The starting design was a 63-residue minibinder with three helices, modelled against a VapC family toxin of a type II toxin-antitoxin system from Methanomicrobiales. All structures and outcomes here came from computation, and none from an assay.

Target: MKVYLDVCCLCRPFDDQRFNRIRIEAEAVIAILNGGMEGWELIGSEIIGYEIARIPDEERRRSVEGLLQFTQGPVMIDEATTDRARTFNEIGIDAFDALHLATAESVGAVFLTTDDALIKVIMNHADKISTKVYNPVQWLMEVTICGSKDAQ

Starting design: MSKDFVMTIKELLEFLKKNPKKVKEVLIEDFGLNFDDEEFEQFMKFIRKLLRKAYKRVLERLQ

In silico complex, binder last:
């Protein structure tokens, strides 16, 4: 199973943990980052690295960069990926999200994001976008339930 | 990996252990998830297992 976490997911452990939703998203992200024994391949990419480098706060940037050690790659961006991202951008997905999504699609990864609006846009274009998208909490629950039912 | 990240993982583990009812409420209310009690207990067991591995892995790298 290939898993692509966007930068908002990777940031969650360093966000304000006083909010229960953010705390539970952080728990899911940290759990997923350590899912290597579950057979999960965590996909790094040039786009992830580029976006992290633009985080203004040095301490936060270094913390998020440290999470990249759990990822494989990075996947390098090629012309096919940028062309695909352009088609996503044309339907209203912003440029960075389009690049993340196209990169995840190119390697057959599930795309995880904490951006509910982005999830809705991707789901509304399922005829044009084959990549599966989830919030990390939703994905972790799905994997747990599906694995449990397979044991029956 | 910093000592602050290790403490974050430890606090997250304690939250899951001490607050299962709150976690259940957030999963239903904020994420709109549907599950039964067995599925919830399996989720809690699984996420705690992975977080404990994360904690151990990060501790080893501080050395």
């Amino acid at each position: 199973m290939k898993v692509y976490l966007d930068v908002c997911c990777l940031c969650r452990p360093f966000d304000d943990q006083r909010f229960n939703r953010i705390r539970i998203e952080a728990e899911a992200v940290i759990a997923i980052l350590n899912g290597g024994m579950e057979g999960w391949e965590l996909i790094g990419s040039e786009i992830i690295g580029y976006e992290i480098a633009r985080i203004p706060d040095e301490e936060r940037r270094r913390s998020v960069e440290g999470l990249l050690q759990f990822t494989q790659g990075p996947v390098m961006i090629d012309e096919a990926t940028t062309d695909r991202a352009r088609t996503f951008n044309e339907i209203g997905i912003d440029a960075f999200d389009a690049l993340h999504l196209a990169t995840a699609e190119s390697v057959g990864a599930v795309f995880l994001t904490t951006d509910d609006a982005l999830i809705k846009v991707i789901m509304n274009h399922a005829d044009k976008i084959s990549t599966k998208v989830y919030n990390p909490v939703q994905w972790l629950m799905e994997v747990t339930i599906c694995g449990s039912k397979d044991a029956q | 990996m910093s000592k602050d990240f290790v403490m974050t993982i430890k606090e997250l583990l304690e939250f899951l252990k001490k607050n299962p009812k709150k976690v259940k409420e957030v999963l239903i209310e904020d994420f709109g998830l549907n599950f039964d009690d067995e599925e919830f207990e399996q989720f809690m067991k699984f996420i705690r297992k992975l977080l404990r591995k994360a904690y151990k892995r990060v501790l080893e790298r501080l050395q």

The binder's first helix lay along target Arg23, Glu27 and Ile30. Its second covered target Asn20, Arg21 and Ile24, and its third ran from target Leu140 and Met141 past Trp40 and Asn34 to Phe70. Each round edited the binder and was compared with the reference, the best design so far, initially the starting design.

## Round 1

Phe43His/Leu51Phe changed two third-helix residues: Phe43 had rested on target Leu140 and Met141, and Leu51 on Glu27 and Ile30. Predicted binding was much weaker, and the edits were dropped. No reliable pose emerged, so any polarity mismatch or crowding remained conjecture.

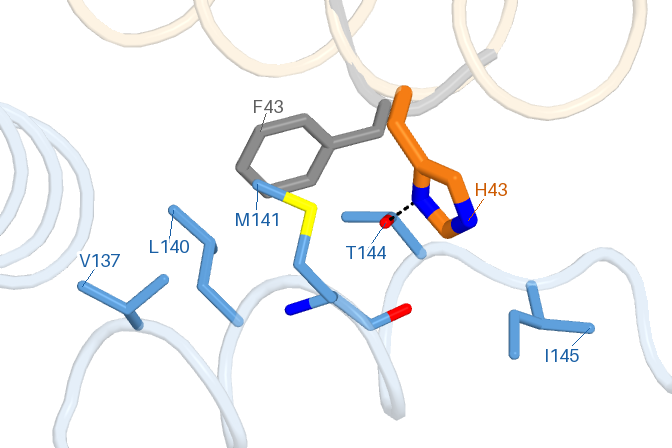
Phe43His near target Leu140 and Met141, with the old side chain gray, the new one orange and target residues blue. In every panel, a dashed line is a polar contact in that particular model; some don't hold up in repeat predictions, and the text doesn't count them.

## Round 2

In Ile9Val/Glu39Tyr, Ile9 had touched target Ile30, while Glu39 had met target Ile145 and formed a salt bridge with Lys149. The pair was predicted to diminish binding. Val9 kept its contact, and Tyr39 hydrogen-bonded to the target's Met141 backbone, which perhaps could not repay the lost charge pairing.

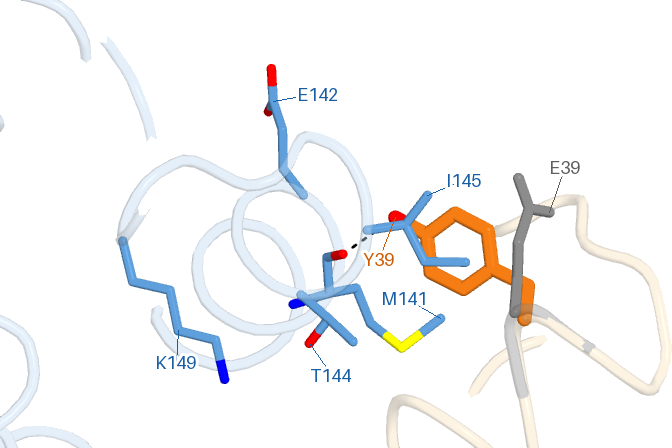
Glu39Tyr beside target Met141, Ile145 and Lys149.

## Round 3

Leu33Trp/Phe43Met/Lys53Tyr replaced loop residue Leu33, on target Gln138 and Met141; Phe43, on Leu140 and Met141; and Lys53, on Met37. Predicted binding became far weaker. Tyr53 stayed on target Met37, but Trp33 and Met43 held only Met141, suggesting poorer coverage of this hydrophobic patch.

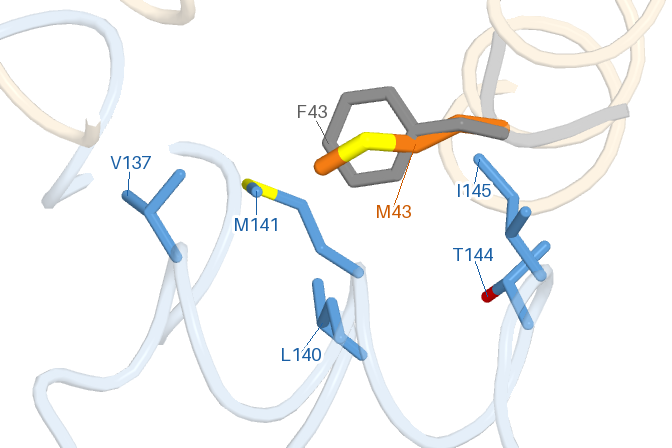
Phe43Met with target Leu140 and Met141.

## Round 4

Next came Ile9Trp/Val23Tyr/Phe46Arg. Ile9 had touched target Ile30, Val23 had touched Ile24, and Phe46 had sat among Glu38, Trp40, Leu140 and Thr144. The set was predicted to diminish binding sharply. The new aromatics kept the old partners. Arg46 paired with target Glu38 but left Trp40 and Leu140, probably a poor exchange for nonpolar packing.

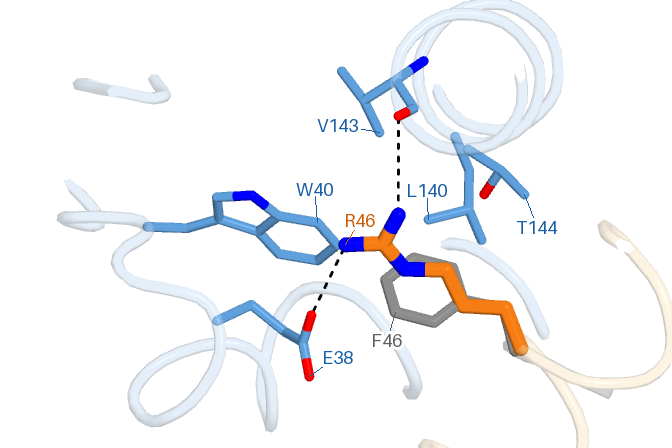
Phe46Arg among target Glu38, Trp40 and Leu140.

## Round 5

Phe15Leu/Gln42His altered Phe15, which lay against target Arg23, and Gln42, which hydrogen-bonded to Ser148. Predicted binding was far weaker. Both interactions survived, leaving the drop unexplained, although leucine cannot stack against arginine as an aromatic ring can.

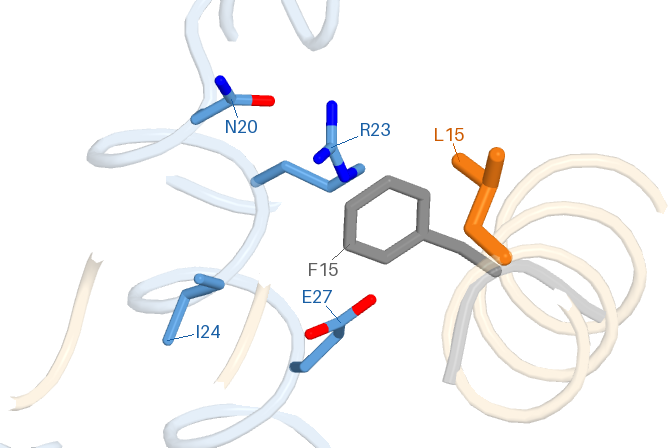
Phe15Leu next to target Arg23.

## Round 6

Before Asp4His/Leu51His, Asp4 had sat near the like-charged target Glu59, and Leu51 on Glu27 and Ile30. These edits were predicted to diminish binding greatly. His4 removed the charge conflict, and His51 added hydrogen bonds to target Glu27. Burying a polar ring beside Ile30 may have cost more than either gained.

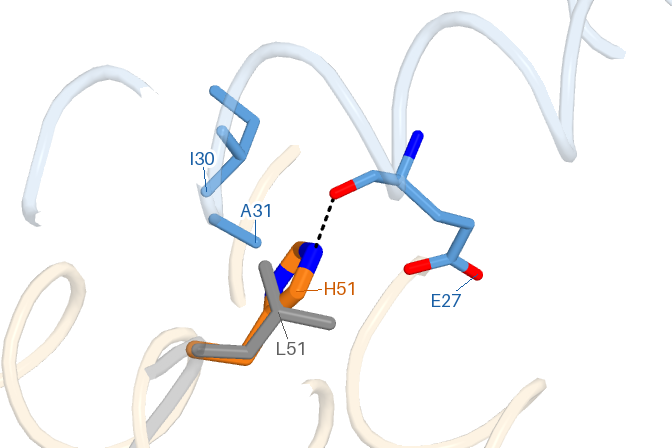
Leu51His with target Glu27, Ile30 and Ala31.

## Round 7

Phe15Met/Lys22Tyr swapped residues that had touched target Arg23 and Asn20, respectively. The result was much weaker predicted binding. Met15 stayed on Arg23, while Tyr22 reached target Arg23 and Ile24 and hydrogen-bonded to Glu27. Binder Asp30 lost its backbone hydrogen bond to target Arg21, but the missing ring at 15 was another plausible cause.

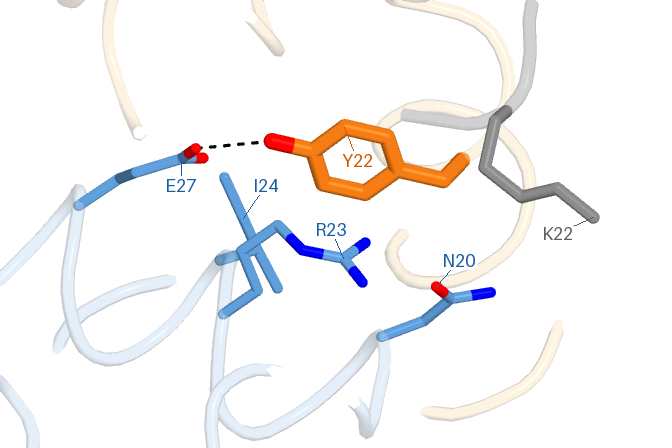
Lys22Tyr near target Asn20, Arg23, Ile24 and Glu27.

## Round 8

With Phe15Trp/Ile47Thr, the residues replaced were Phe15, on target Arg23, and Ile47, on Glu27 and Leu140. Predicted binding was essentially unchanged, and the starting design remained the reference. Trp15 spread onto target Asn20 and Ile24, while Thr47 kept only Leu140. The effects may have cancelled, or both been small.

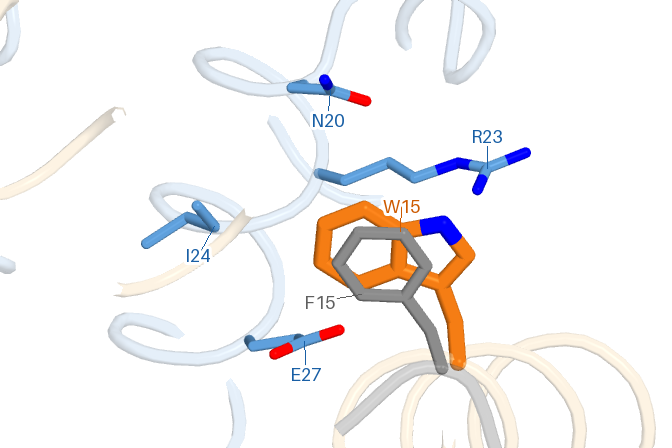
Phe15Trp against target Asn20, Arg23 and Ile24.

## Round 9

Met1Trp/Phe35Tyr edited the N-terminal residue, on target Gly66 and Leu67, and a loop residue on Met141. This combination was predicted to diminish binding. Trp1 added target Gln69 and Phe70, and Tyr35 added Ile145. The second helix lost contacts with target Asn20 and Arg21, but so it had in round 8, leaving the cause unclear.

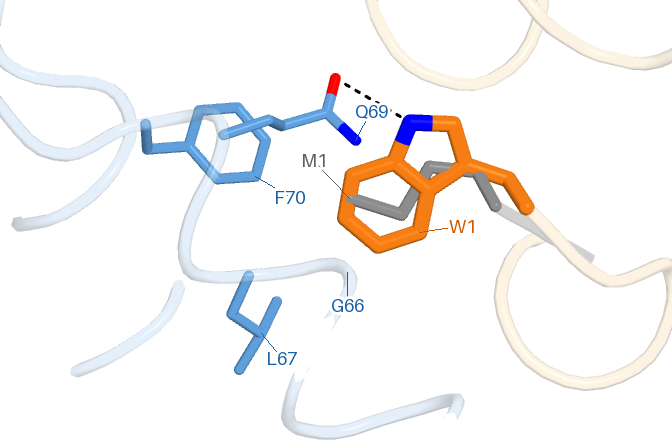
Met1Trp by target Gly66, Leu67, Gln69 and Phe70.

## Round 10

In Phe31Ile/Phe46Ser, Phe31 had nestled among target Arg21, Glu25, Asn135 and Val137, and Phe46 among Glu38, Trp40, Leu140 and Thr144. Predicted binding was weaker. Ile31 retained only target Asn135 and Val137, and Ser46 only Thr144, so the smaller side chains probably underfilled both sites.

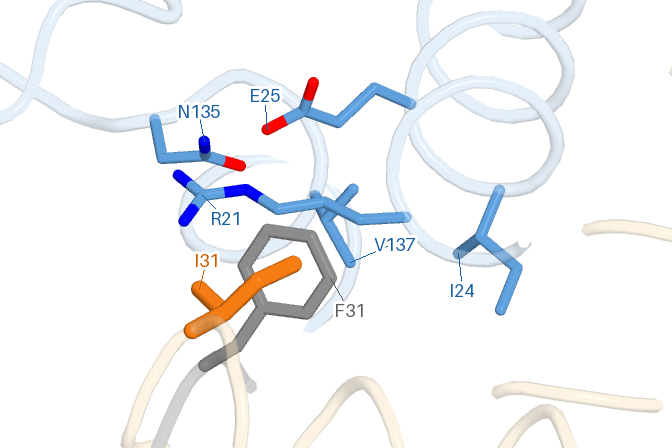
Phe31Ile among target Arg21, Glu25, Asn135 and Val137.

## Round 11

Phe31Tyr/Ile47Leu/Ala54Phe changed Phe31, between target Arg21 and Val137; Ile47, on Glu27 and Leu140; and Ala54, on Asn34. Together they were predicted to diminish binding. Tyr31 hydrogen-bonded to target Arg21, Glu25 and Asn135, and Phe54 reached Ile30, Leu33 and Phe70. Losing the backbone bond from 31 to target Gln138, and the contact from 47 to Leu140, may have outweighed these gains.

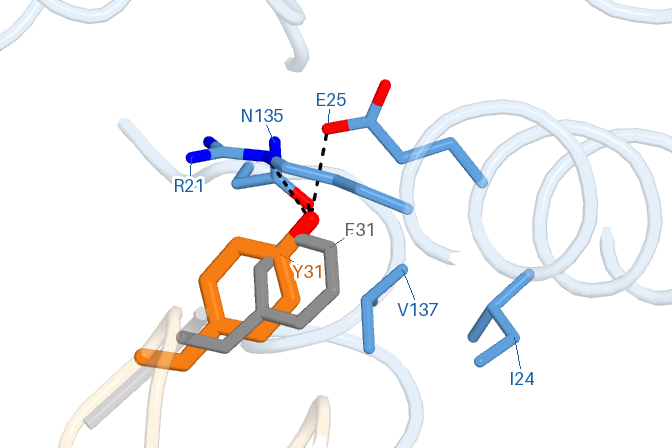
Phe31Tyr with target Arg21, Glu25 and Asn135.

## Round 12

Leu12Phe/Glu39Asp/Leu50Val replaced Leu12, on target Arg23, Ala26 and Glu27; Glu39, paired with Lys149; and Leu50, on Ala31 and Trp40. Predicted binding came out weaker. Phe12 added target Gln17 and Ile30, and Val50 traded Trp40 for Asn34. Asp39 lost the salt bridge, presumably because it was too short.

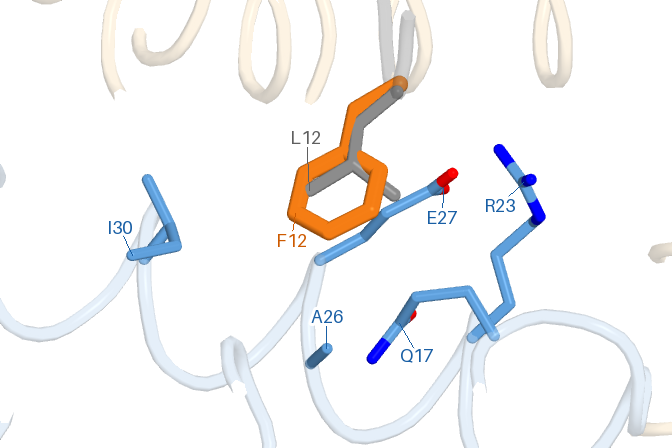
Leu12Phe near target Gln17, Arg23 and Ile30.

## Round 13

Phe5Leu/Phe15Val/Phe46His exchanged rings that had touched target Phe14, Ile30 and Leu67 (Phe5), Arg23 (Phe15), and Glu38, Trp40, Leu140 and Thr144 (Phe46). The trio was predicted to diminish binding. Val15 stayed on target Arg23 and Leu5 lost Ile30. His46 hydrogen-bonded to target Glu38 and Thr144 but left Leu140, again suggesting that polar bonds did not replace packing.

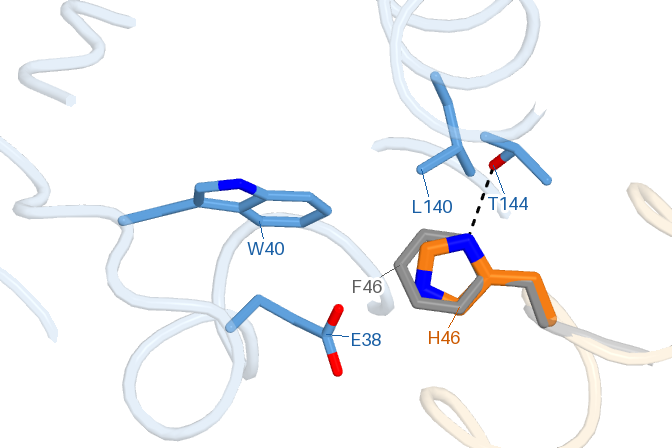
Phe46His among target Glu38, Trp40, Leu140 and Thr144.

## Round 14

Phe31Asn/Glu39Tyr altered the ring between target Arg21 and Val137 and the acid paired with Lys149. Predicted binding was drastically weaker, with no trustworthy pose. Glu39Tyr had accompanied a milder decline in round 2, which cast suspicion on the small, polar Asn31 without isolating it.

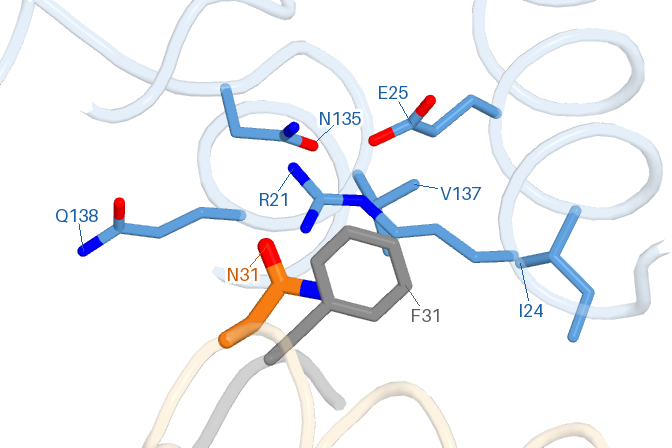
Phe31Asn near target Arg21, Glu25 and Val137.

## Round 15

In Lys49Arg/Leu51Gln/Val58Ile, Lys49 had paired with target Glu38, Leu51 had covered Glu27 and Ile30, and Val58 had grazed Phe70. Weaker binding was predicted. Arg49 kept the salt bridge, and Ile58 settled on target Ile30 and Phe70. Gln51 hydrogen-bonded to target Glu27 but left Ile30, and binder Phe46 slipped off target Leu140, so lost packing was a likely cost.

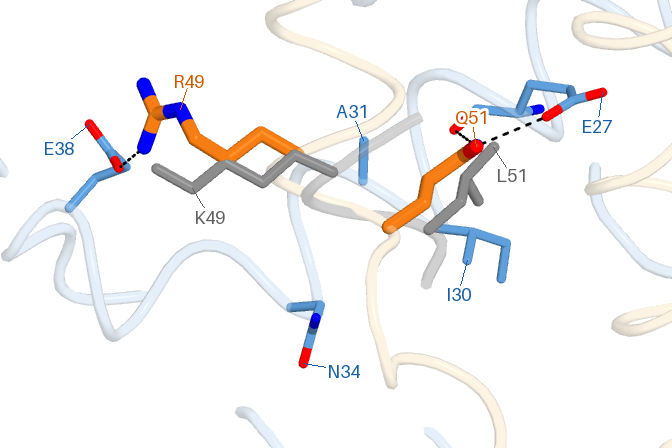
Leu51Gln and Lys49Arg with target Glu27, Ile30 and Glu38.

## Round 16

Leu12Thr/Glu39Ala/Arg61Glu changed Leu12, on target Arg23, Ala26 and Glu27; Glu39, on Ile145 and Lys149; and Arg61, hydrogen-bonded to Gln69. They were predicted to diminish binding severely. Thr12 kept only target Glu27, while Ala39 and Glu61 hardly reached the target, so losses probably accumulated across the interface.

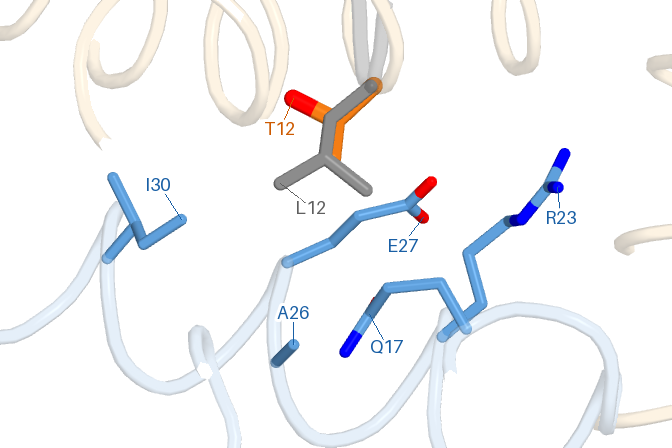
Leu12Thr beside target Arg23, Ala26 and Glu27.

## Round 17

Met1Leu/Lys22Thr/Val26Ser replaced Met1, on target Gly66 and Leu67; Lys22, on Asn20; and Val26, on Asn20 and Ile24. Predicted binding was stronger, and this design became the reference. Leu1 traded target Leu67 for Gln69 and Phe70. Thr22 and Ser26 only brushed the target, while binder Phe31 gained target Ile24. The smaller side chains may have let the second helix settle better, though no edit was tested alone.

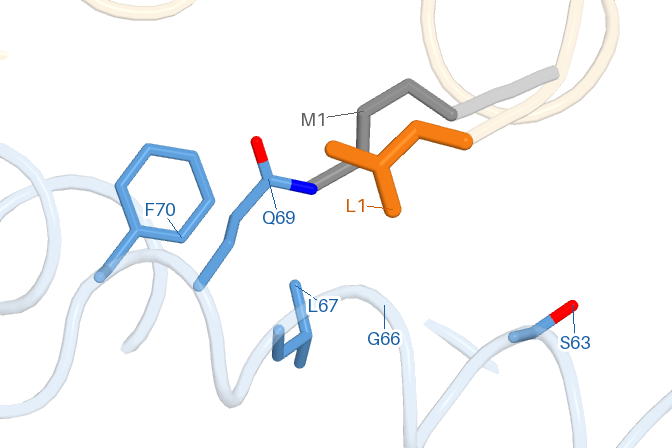
Met1Leu near target Gly66, Gln69 and Phe70.

## Round 18

Leu50Asn/Ala54Met was made on that new reference, where Leu50 touched target Ala31 and Trp40, and Ala54 touched Asn34. The pair was predicted to boost binding and was kept. Asn50 stayed on target Ala31 and hydrogen-bonded to Asn34, Met54 reached Ile30, Leu33 and Phe70, and binder Lys53 paired with target Glu38. Phe54 had found the same partners in round 11, so methionine's flexibility or the accompanying edits may have made the difference.

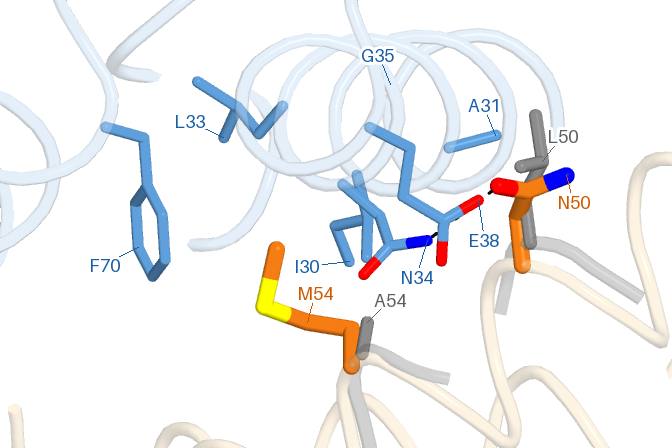
Leu50Asn and Ala54Met with target Ile30, Leu33, Asn34 and Phe70.

## The resulting design

The best design carried Met1Leu/Lys22Thr/Val26Ser/Leu50Asn/Ala54Met. Its interface was confidently modelled, and its predicted binding was much stronger than at the start.

Final design: LSKDFVMTIKELLEFLKKNPKTVKESLIEDFGLNFDDEEFEQFMKFIRKNLRKMYKRVLERLQ

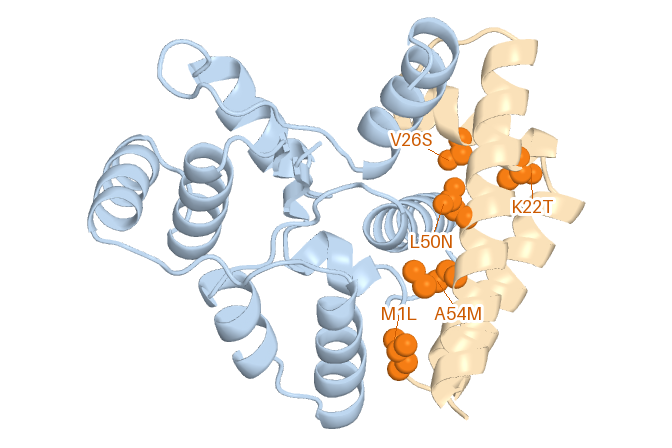
The final complex, with the target pale blue, the binder pale orange and the changed side chains as orange spheres.

## What the target wanted

Because edits came in groups, preferences at single positions remained inferences. The predictions favored a hydrophobic core on the binder: Phe31 between target Arg21 and Val137, Phe43 and Phe46 over Leu140, and Phe5, Leu12 and Leu51 along the helix bearing Glu27 and Ile30. They also favored an aromatic ring at 15 against target Arg23, and glutamate at 39, long enough to reach Lys149.

The predicted gains came with leucine at 1 and small polar residues at 22 and 26, then with asparagine at 50 bonding to target Asn34 and methionine at 54 reaching Leu33 and Phe70. The predictions argued against polar replacements at 31, 43, 46 and 51, even those that made new hydrogen bonds or salt bridges, and against adding bulky rings merely to touch more of the target.